Client: The target is a bacterial nucleotidyltransferase, and my antibody Fv is modelled against a mostly helical patch on it.

Target: MERLKQRIALAKKALITLQELENEPESKVRRDASIQRFEYSFEAMWKLAKQYLNEIEGLDIGSPKGVIRACFQVNILTHAQAQQALTMADDRNLISHTYNEFLAEEIYGRIKDYQILMWDWLNQLAKSLDRTQLPPK

Starting Fv: VH: QITLKESGPTLVKPTQTLTLTCTFSGFSLDNDDIAVSWIRQPPGKALEWLASIYAEDLKFNNPSLKSRLTVTKDTSKNQVVLTMTNMDPVDTATYYCARSDEGYHELEVFDVWGQGTLVTVSS VL: DIQMTQSPSSLSTSVGDRVTITCRASQGIGSSLAWYQQKPGKAPKLLIYAASTLESGVASRFSGSGSGTDFTFTISSLQPEDVATYFCQQADRSPVTFGQGTKLEIK

Co-folded model of the target and the binder:
Amino acid sequence: MERLKQRIALAKKALITLQELENEPESKVRRDASIQRFEYSFEAMWKLAKQYLNEIEGLDIGSPKGVIRACFQVNILTHAQAQQALTMADDRNLISHTYNEFLAEEIYGRIKDYQILMWDWLNQLAKSLDRTQLPPK
Amino acid sequence: QITLKESGPTLVKPTQTLTLTCTFSGFSLDNDDIAVSWIRQPPGKALEWLASIYAEDLKFNNPSLKSRLTVTKDTSKNQVVLTMTNMDPVDTATYYCARSDEGYHELEVFDVWGQGTLVTVSS
Amino acid sequence: DIQMTQSPSSLSTSVGDRVTITCRASQGIGSSLAWYQQKPGKAPKLLIYAASTLESGVASRFSGSGSGTDFTFTISSLQPEDVATYFCQQADRSPVTFGQGTKLEIK
Repeated sequence: MERLKQRIALAKKALITLQELENEPESKVRRDASIQRFEYSFEAMWKLAKQYLNEIEGLDIGSPKGVIRACFQVNILTHAQAQQALTMADDRNLISHTYNEFLAEEIYGRIKDYQILMWDWLNQLAKSLDRTQLPPK
Repeated sequence: QITLKESGPTLVKPTQTLTLTCTFSGFSLDNDDIAVSWIRQPPGKALEWLASIYAEDLKFNNPSLKSRLTVTKDTSKNQVVLTMTNMDPVDTATYYCARSDEGYHELEVFDVWGQGTLVTVSS
Repeated sequence: DIQMTQSPSSLSTSVGDRVTITCRASQGIGSSLAWYQQKPGKAPKLLIYAASTLESGVASRFSGSGSGTDFTFTISSLQPEDVATYFCQQADRSPVTFGQGTKLEIK
């Protein structure tokens, strides 16, 4: 429980740093910063979801795509959200293995939608956590 | 060229454990985007999803049957095995295995089905 | 669980007629809906996914539309080989669920 609350706070902090770049003028520096902040926001987000699945659903899953599929199966993500999250995981892997100007521009073009998705994902996890802790009534 | 085929007993008695094998060809379950699922159809009723299994032993069961279902795989034999405990006459159904390719289609879209096997649960 | 309700439950019509089958979800499912054809004694065959995307190798007389809770499956001109039961399936939420089916027959 305390670890889960800590991961929620870390994920929120990461997403805020990514969102703040919307206030900057478009530039190569903003693009590269957005990709970096997307990287650590995705890491914080999927590890939050992994912790939630372990503590609340009793699932022990060691991969980002597995965590995304499980979040669909336990109704944290809708089908459309899970489809987009799987694409997001692929883009995260591409950053780690192959980085060039063309790839950077393509991923940058999707980061706004990924930011919205990750906020929705975090909010669904937080909402579901509140439901599991409802007082007796 | 993709095929799946269900095999196992066609008659079981109440309380017995059902074991069904899905043997497939034309694809590998080592691919992260591929799942094999079990789906049943009671006579004259709607299809019901039972379980799905992915690469790396990631698997999910329908919550309504969760404690009764075990799904496993043997990738060297291209097989997925469904085990369902404490069979009851209401479990009489045609049992299908089906494939989904989430890289080509979408999550939980079943593009290729086996022909099915009728399992009757009767005293 | 999301309940999928099909209408009509059965339909008898003539070769060449336009056929319309509807599917309603008990809550919004976006476009996460598939249509299957099941001929007597055969396994289901995928026709349409994502509400309107035609599966490869499926005849162009089949089509799907809709989003949210209300979906429509259409055969533009019924052929004799289209005698089957047709099912919708939502994929938006687990467990995925199927409609009860619409049995289509030729007069």

Consultant: Every structure and binding effect here is computed rather than measured. Numbering runs sequentially along each chain; binder residues are marked heavy or light, and all others are the target's. Initially, acidic heavy-chain residues meet K65 and R69, heavy L107 rests among F72, H79, A82, Q83 and L86, and the light chain reaches Q73, N75 and H79.

Client: Heavy E108 lies against F72 and hydrogen-bonds to Q73. Does heavy E108->Y make the binder stick better?

Consultant: Yes, predicted binding improves greatly, making this mutant the incumbent, the design we build on. Tyrosine keeps both contacts, and its ring probably suits F72 better than a charged carboxylate does.

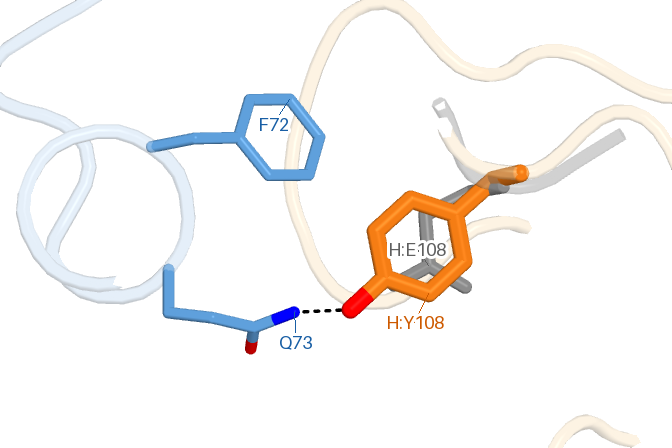
Heavy E108->Y beside F72 and Q73, with the old side chain gray, the new one orange and target residues blue. Here and below, any dashes link polar atoms that lie close in one sampled model; the text counts only contacts that most of the models share.

Client: Light G30 has no lasting contact, and light A91 touches H79. Does light G30->S/light A91->I retain less affinity than the incumbent?

Consultant: No, it is predicted to hold more, and both replacements carry forward. Light S30 still makes no lasting contact, light I91 touches H79, and heavy E56 gains a hydrogen bond to S63. Isoleucine may fill the space beside H79 better, but neither replacement is assessed alone.

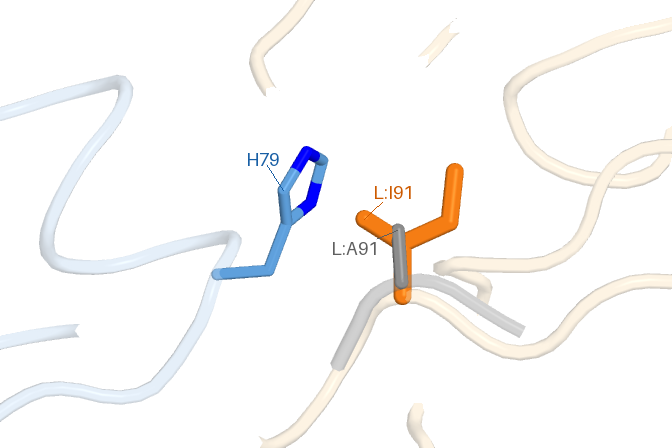
Light A91->I beside H79.

Client: Heavy E102 leans on R69 and forms a salt bridge with it; heavy G103 has no steady partner. Is heavy E102->D/heavy G103->K expected to enhance or reduce affinity?

Consultant: It is expected to do neither, so the incumbent stays. Aspartate keeps the bridge and adds a backbone hydrogen bond to Q83, while lysine only grazes D90. Conserving the acid plausibly preserves what matters.

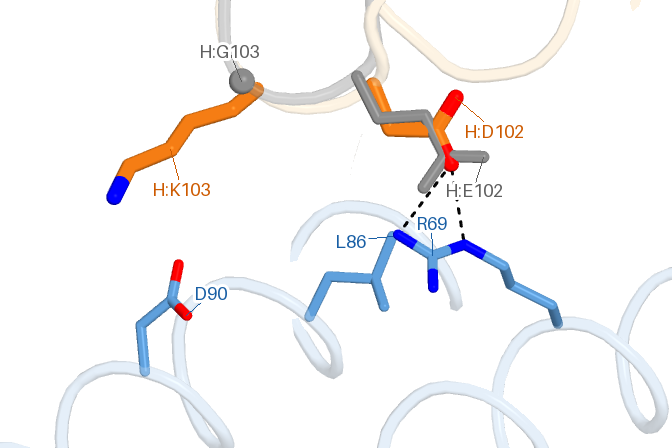
Heavy E102->D/heavy G103->K with R69, L86 and D90.

Client: Light D92 hydrogen-bonds to H79, backbone to backbone. Tell me whether light D92->Y binds better or worse.

Consultant: Neither; modelled binding is about equal, and the replacement is not kept. The backbone bond survives, as it needs no particular side chain, and a new contact with T78 apparently adds little.

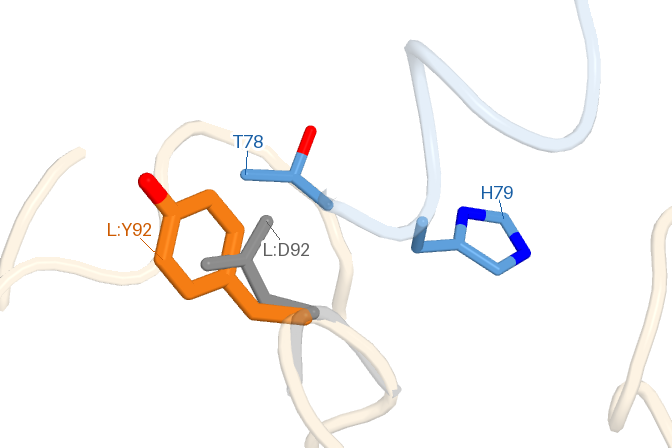
Light D92->Y beside T78 and H79.

Client: Heavy F60 lies across R69, A70 and Q73. Does heavy F60->S give the target a stronger partner?

Consultant: No, a weaker one is predicted. Serine reaches only Q73, and heavy Y108 loses its hydrogen bond there. The small side chain probably leaves too much helix surface uncovered.

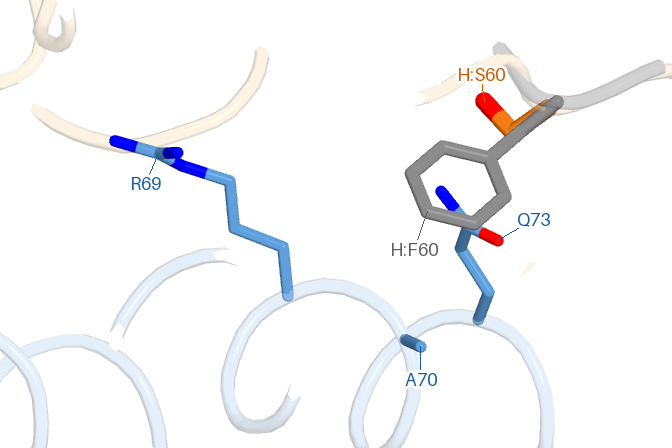
Heavy F60->S with R69, A70 and Q73.

Client: Heavy E56 has a hydrogen bond to S63 and a salt bridge to R69. After heavy E56->Y, does binding go down?

Consultant: No, computed binding stays level, and the incumbent stands. Tyrosine gives up both interactions, suggesting they are dispensable, perhaps because other acids already surround R69.

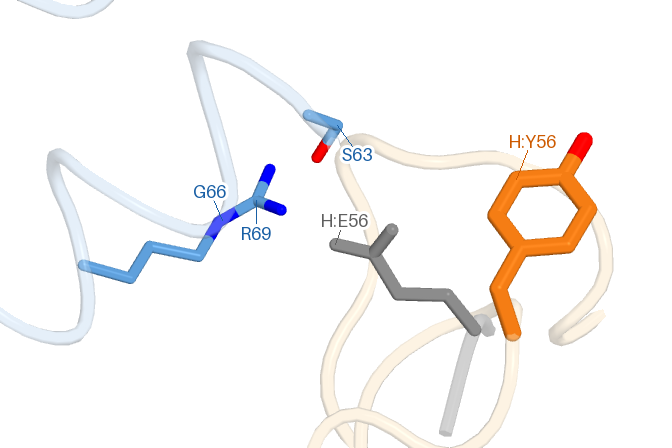
Heavy E56->Y with S63, G66 and R69.

Client: Heavy L58 touches I61 and R69, and light I91 touches H79. Heavy L107 meets F72, Q83 and L86, with backbone bonds to H79 and Q83. Does heavy L58->I/heavy L107->I/light I91->Y improve binding?

Consultant: No, predicted binding is far worse. Heavy I58 now touches only G66, the other two keep their partners, and heavy D32 loses a salt bridge to R69. Altered branching and a bulky ring may spoil the fit, though the blame cannot be assigned.

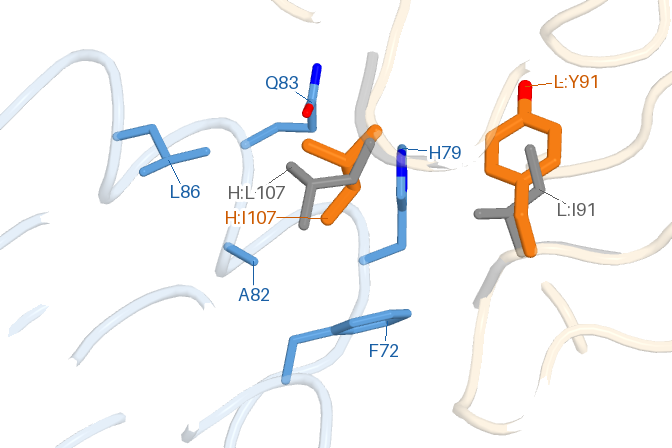
Heavy L107->I/light I91->Y with F72, H79, A82, Q83 and L86.

Client: Heavy E102 pairs with R69. Does the heavy E102->S mutant retain less affinity?

Consultant: Yes, it is predicted to retain less. Serine gains a backbone bond to Q83 but loses R69. Since the aspartate mutant that held level kept the bridge, negative charge likely matters here.

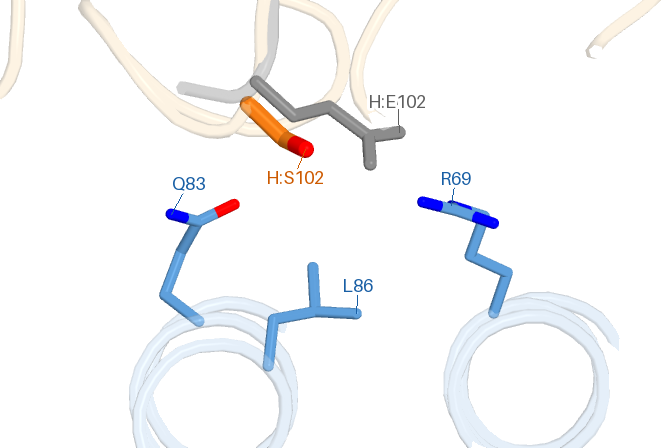
Heavy E102->S with R69, Q83 and L86.

Client: Heavy A55 has no persistent target contact. Should heavy A55->S enhance or reduce affinity?

Consultant: Neither is expected, so alanine stays. Serine finds no partner either, which probably explains the indifference.

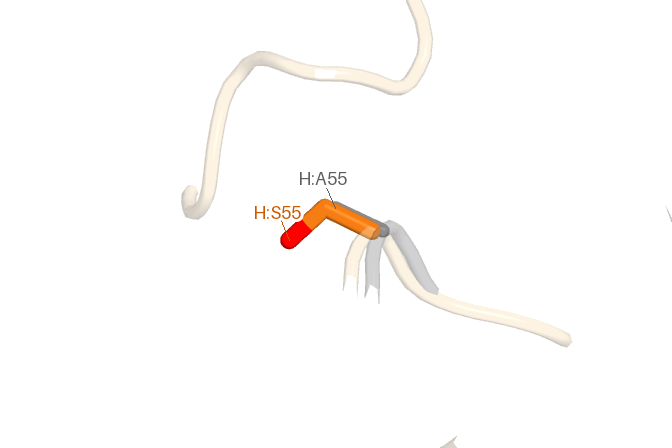
Heavy A55->S, with no target residue near enough to draw.

Client: With heavy E102 on R69 and light I91 on H79, tell me whether heavy E102->D/light I91->Y binds better or worse.

Consultant: Worse, by prediction, although the salt bridge and H79 contact both remain. Aspartate was tolerated in another pairing, so I suspect tyrosine fits poorly, but this mutant does not isolate it.

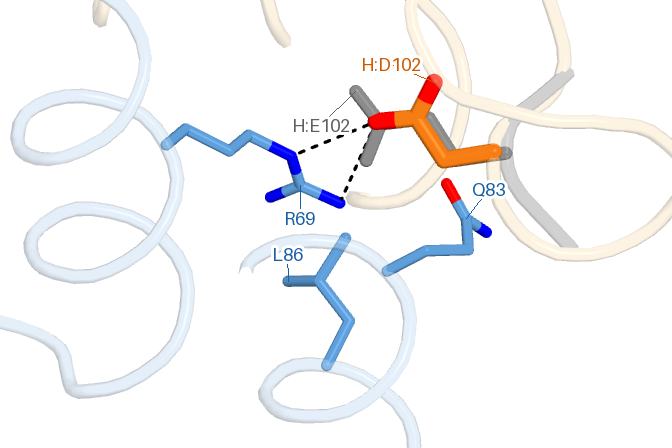
Heavy E102->D with R69, Q83 and L86.

Client: Heavy E106 rests on H79 and Q83. Light S94 touches F72 and hydrogen-bonds to Q73 and, through its backbone, N75. Does heavy E106->W/light S94->I make a stronger partner?

Consultant: No, a much weaker one in the model. Both positions keep their neighbours, but light I94 lacks the hydrogen bond to Q73, and light S32 loses its bond to H79. The missing hydroxyl, tryptophan's bulk or the lost charge could each contribute.

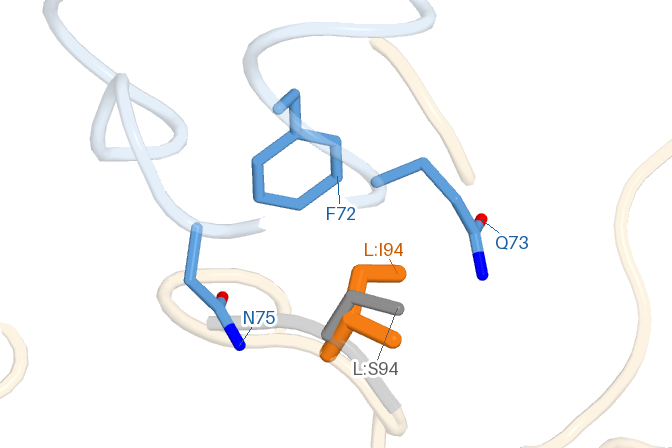
Light S94->I with F72, Q73 and N75.

Client: Starting again from heavy E102 on R69 and light I91 on H79, does binding drop after heavy E102->D/light I91->K?

Consultant: Yes, predicted binding drops. Both partners are retained, but light R93 loses its hydrogen bond to N75. Lysine's charge may be unwelcome beside H79, though aspartate could share the cost.

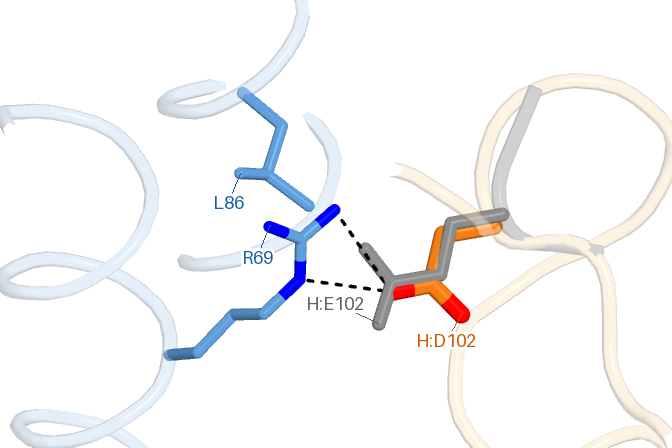
Heavy E102->D with R69 and L86.

Client: Heavy F60 covers R69, A70 and Q73, while heavy Y108 meets F72 and Q73. Does heavy F60->D/heavy Y108->N help the binder stick?

Consultant: No, computed binding is far worse. The Fv cannot be placed reliably, so its contacts are unknown. Trading two rings for small polar groups presumably removes central packing.

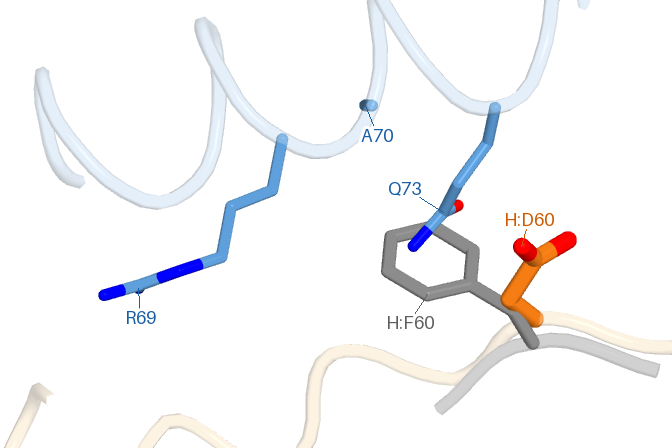
Heavy F60->D with R69, A70 and Q73.

Client: Light R93 hydrogen-bonds to the backbone of N75. Does light R93->L retain less affinity?

Consultant: Yes, less is predicted. Leucine touches T78 instead, which apparently cannot make up for arginine's hydrogen bond.

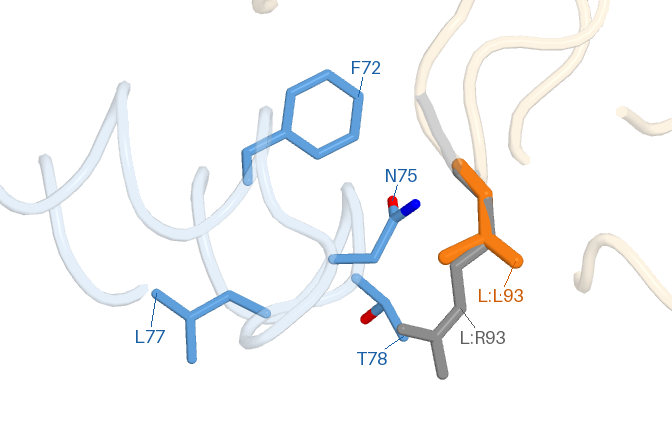
Light R93->L with F72, N75, L77 and T78.

Client: Heavy F60 spans R69, A70 and Q73. Is heavy F60->W expected to be enhancing or reducing?

Consultant: Expected to be reducing. Tryptophan keeps A70 and Q73 and reaches the target's L59, but leaves R69. Taken with serine's result, this suggests phenylalanine's size suits the spot.

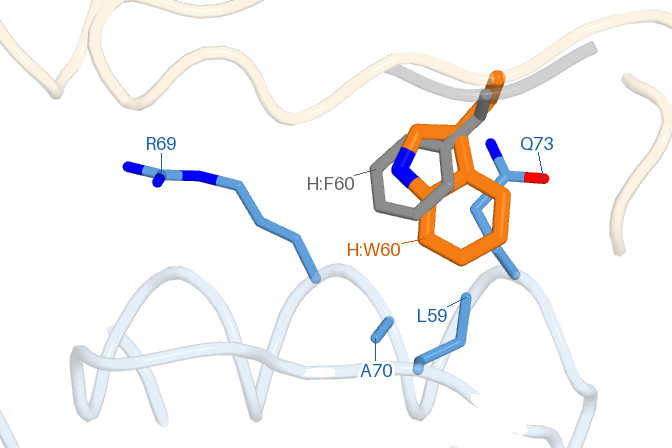
Heavy F60->W with target residues L59, R69, A70 and Q73.

Client: Heavy E56 engages S63 and R69; heavy Y104 and light E55 have no stable contacts. Does heavy E56->H/heavy Y104->E/light E55->D leave binding better or worse?

Consultant: Better, as predicted, and this mutant becomes the incumbent. None of the new residues holds a target contact, though heavy E102 now reaches L86. The contacts do not really explain the gain or single out a replacement.

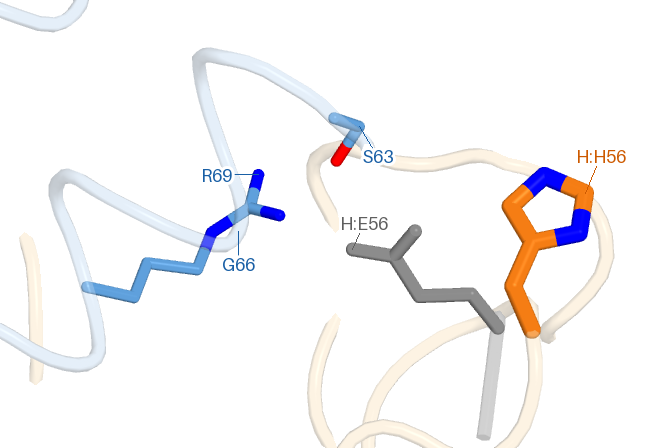
Heavy E56->H with S63, G66 and R69.

Client: Heavy D32 holds R69 through a backbone hydrogen bond and a salt bridge. After heavy D32->Y, does binding go down?

Consultant: Yes, modelled binding falls below the incumbent's. The backbone bond persists without the bridge, so losing the charge is the likely cause.

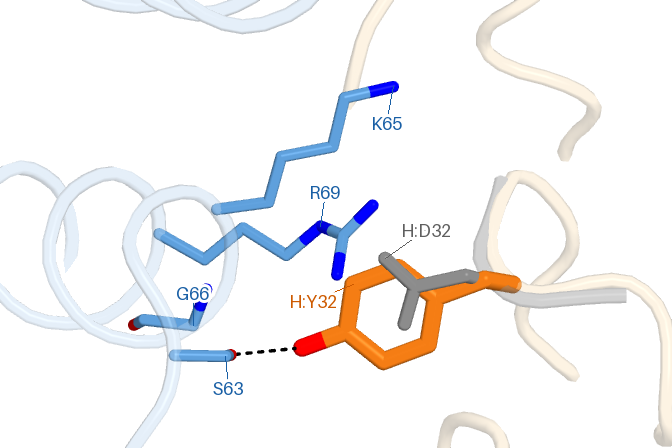
Heavy D32->Y with S63, K65, G66 and R69.

Client: Which design comes out best overall?

Consultant: The one carrying heavy E56->H/heavy Y104->E/heavy E108->Y and light G30->S/light E55->D/light A91->I. It is predicted to bind far better than the start, with a confidently modelled interface.

Final Fv: VH: QITLKESGPTLVKPTQTLTLTCTFSGFSLDNDDIAVSWIRQPPGKALEWLASIYAHDLKFNNPSLKSRLTVTKDTSKNQVVLTMTNMDPVDTATYYCARSDEGEHELYVFDVWGQGTLVTVSS VL: DIQMTQSPSSLSTSVGDRVTITCRASQGISSSLAWYQQKPGKAPKLLIYAASTLDSGVASRFSGSGSGTDFTFTISSLQPEDVATYFCQQIDRSPVTFGQGTKLEIK

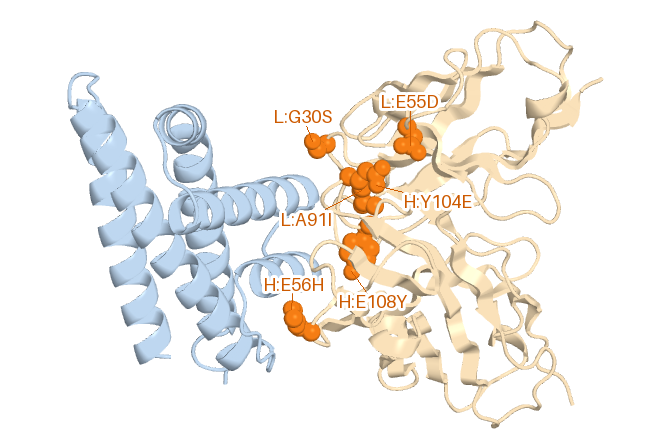
The whole final complex, with the target pale blue, the binder pale orange and side chains that differ from the start as orange spheres.

Client: What does this target want from a binder?

Consultant: The predictions favor aromatic rings along the helix from R69 to Q73: phenylalanine at heavy 60 and tyrosine at heavy 108, the clearest single gain. They favor acids at heavy 32 and 102 around R69, with heavy D33 facing K65.

Near H79 and Q83 they lean toward isoleucine at light 91 and leucine at heavy 107, although that evidence comes from combined replacements. They also favor hydrogen-bond donors: arginine at light 93 for N75 and, less certainly, serine at light 94 for Q73.

They argue against shrinking or enlarging heavy F60, neutralizing heavy D32 or heavy E102, making those light-chain donors hydrophobic, and probably placing tyrosine or lysine at light 91.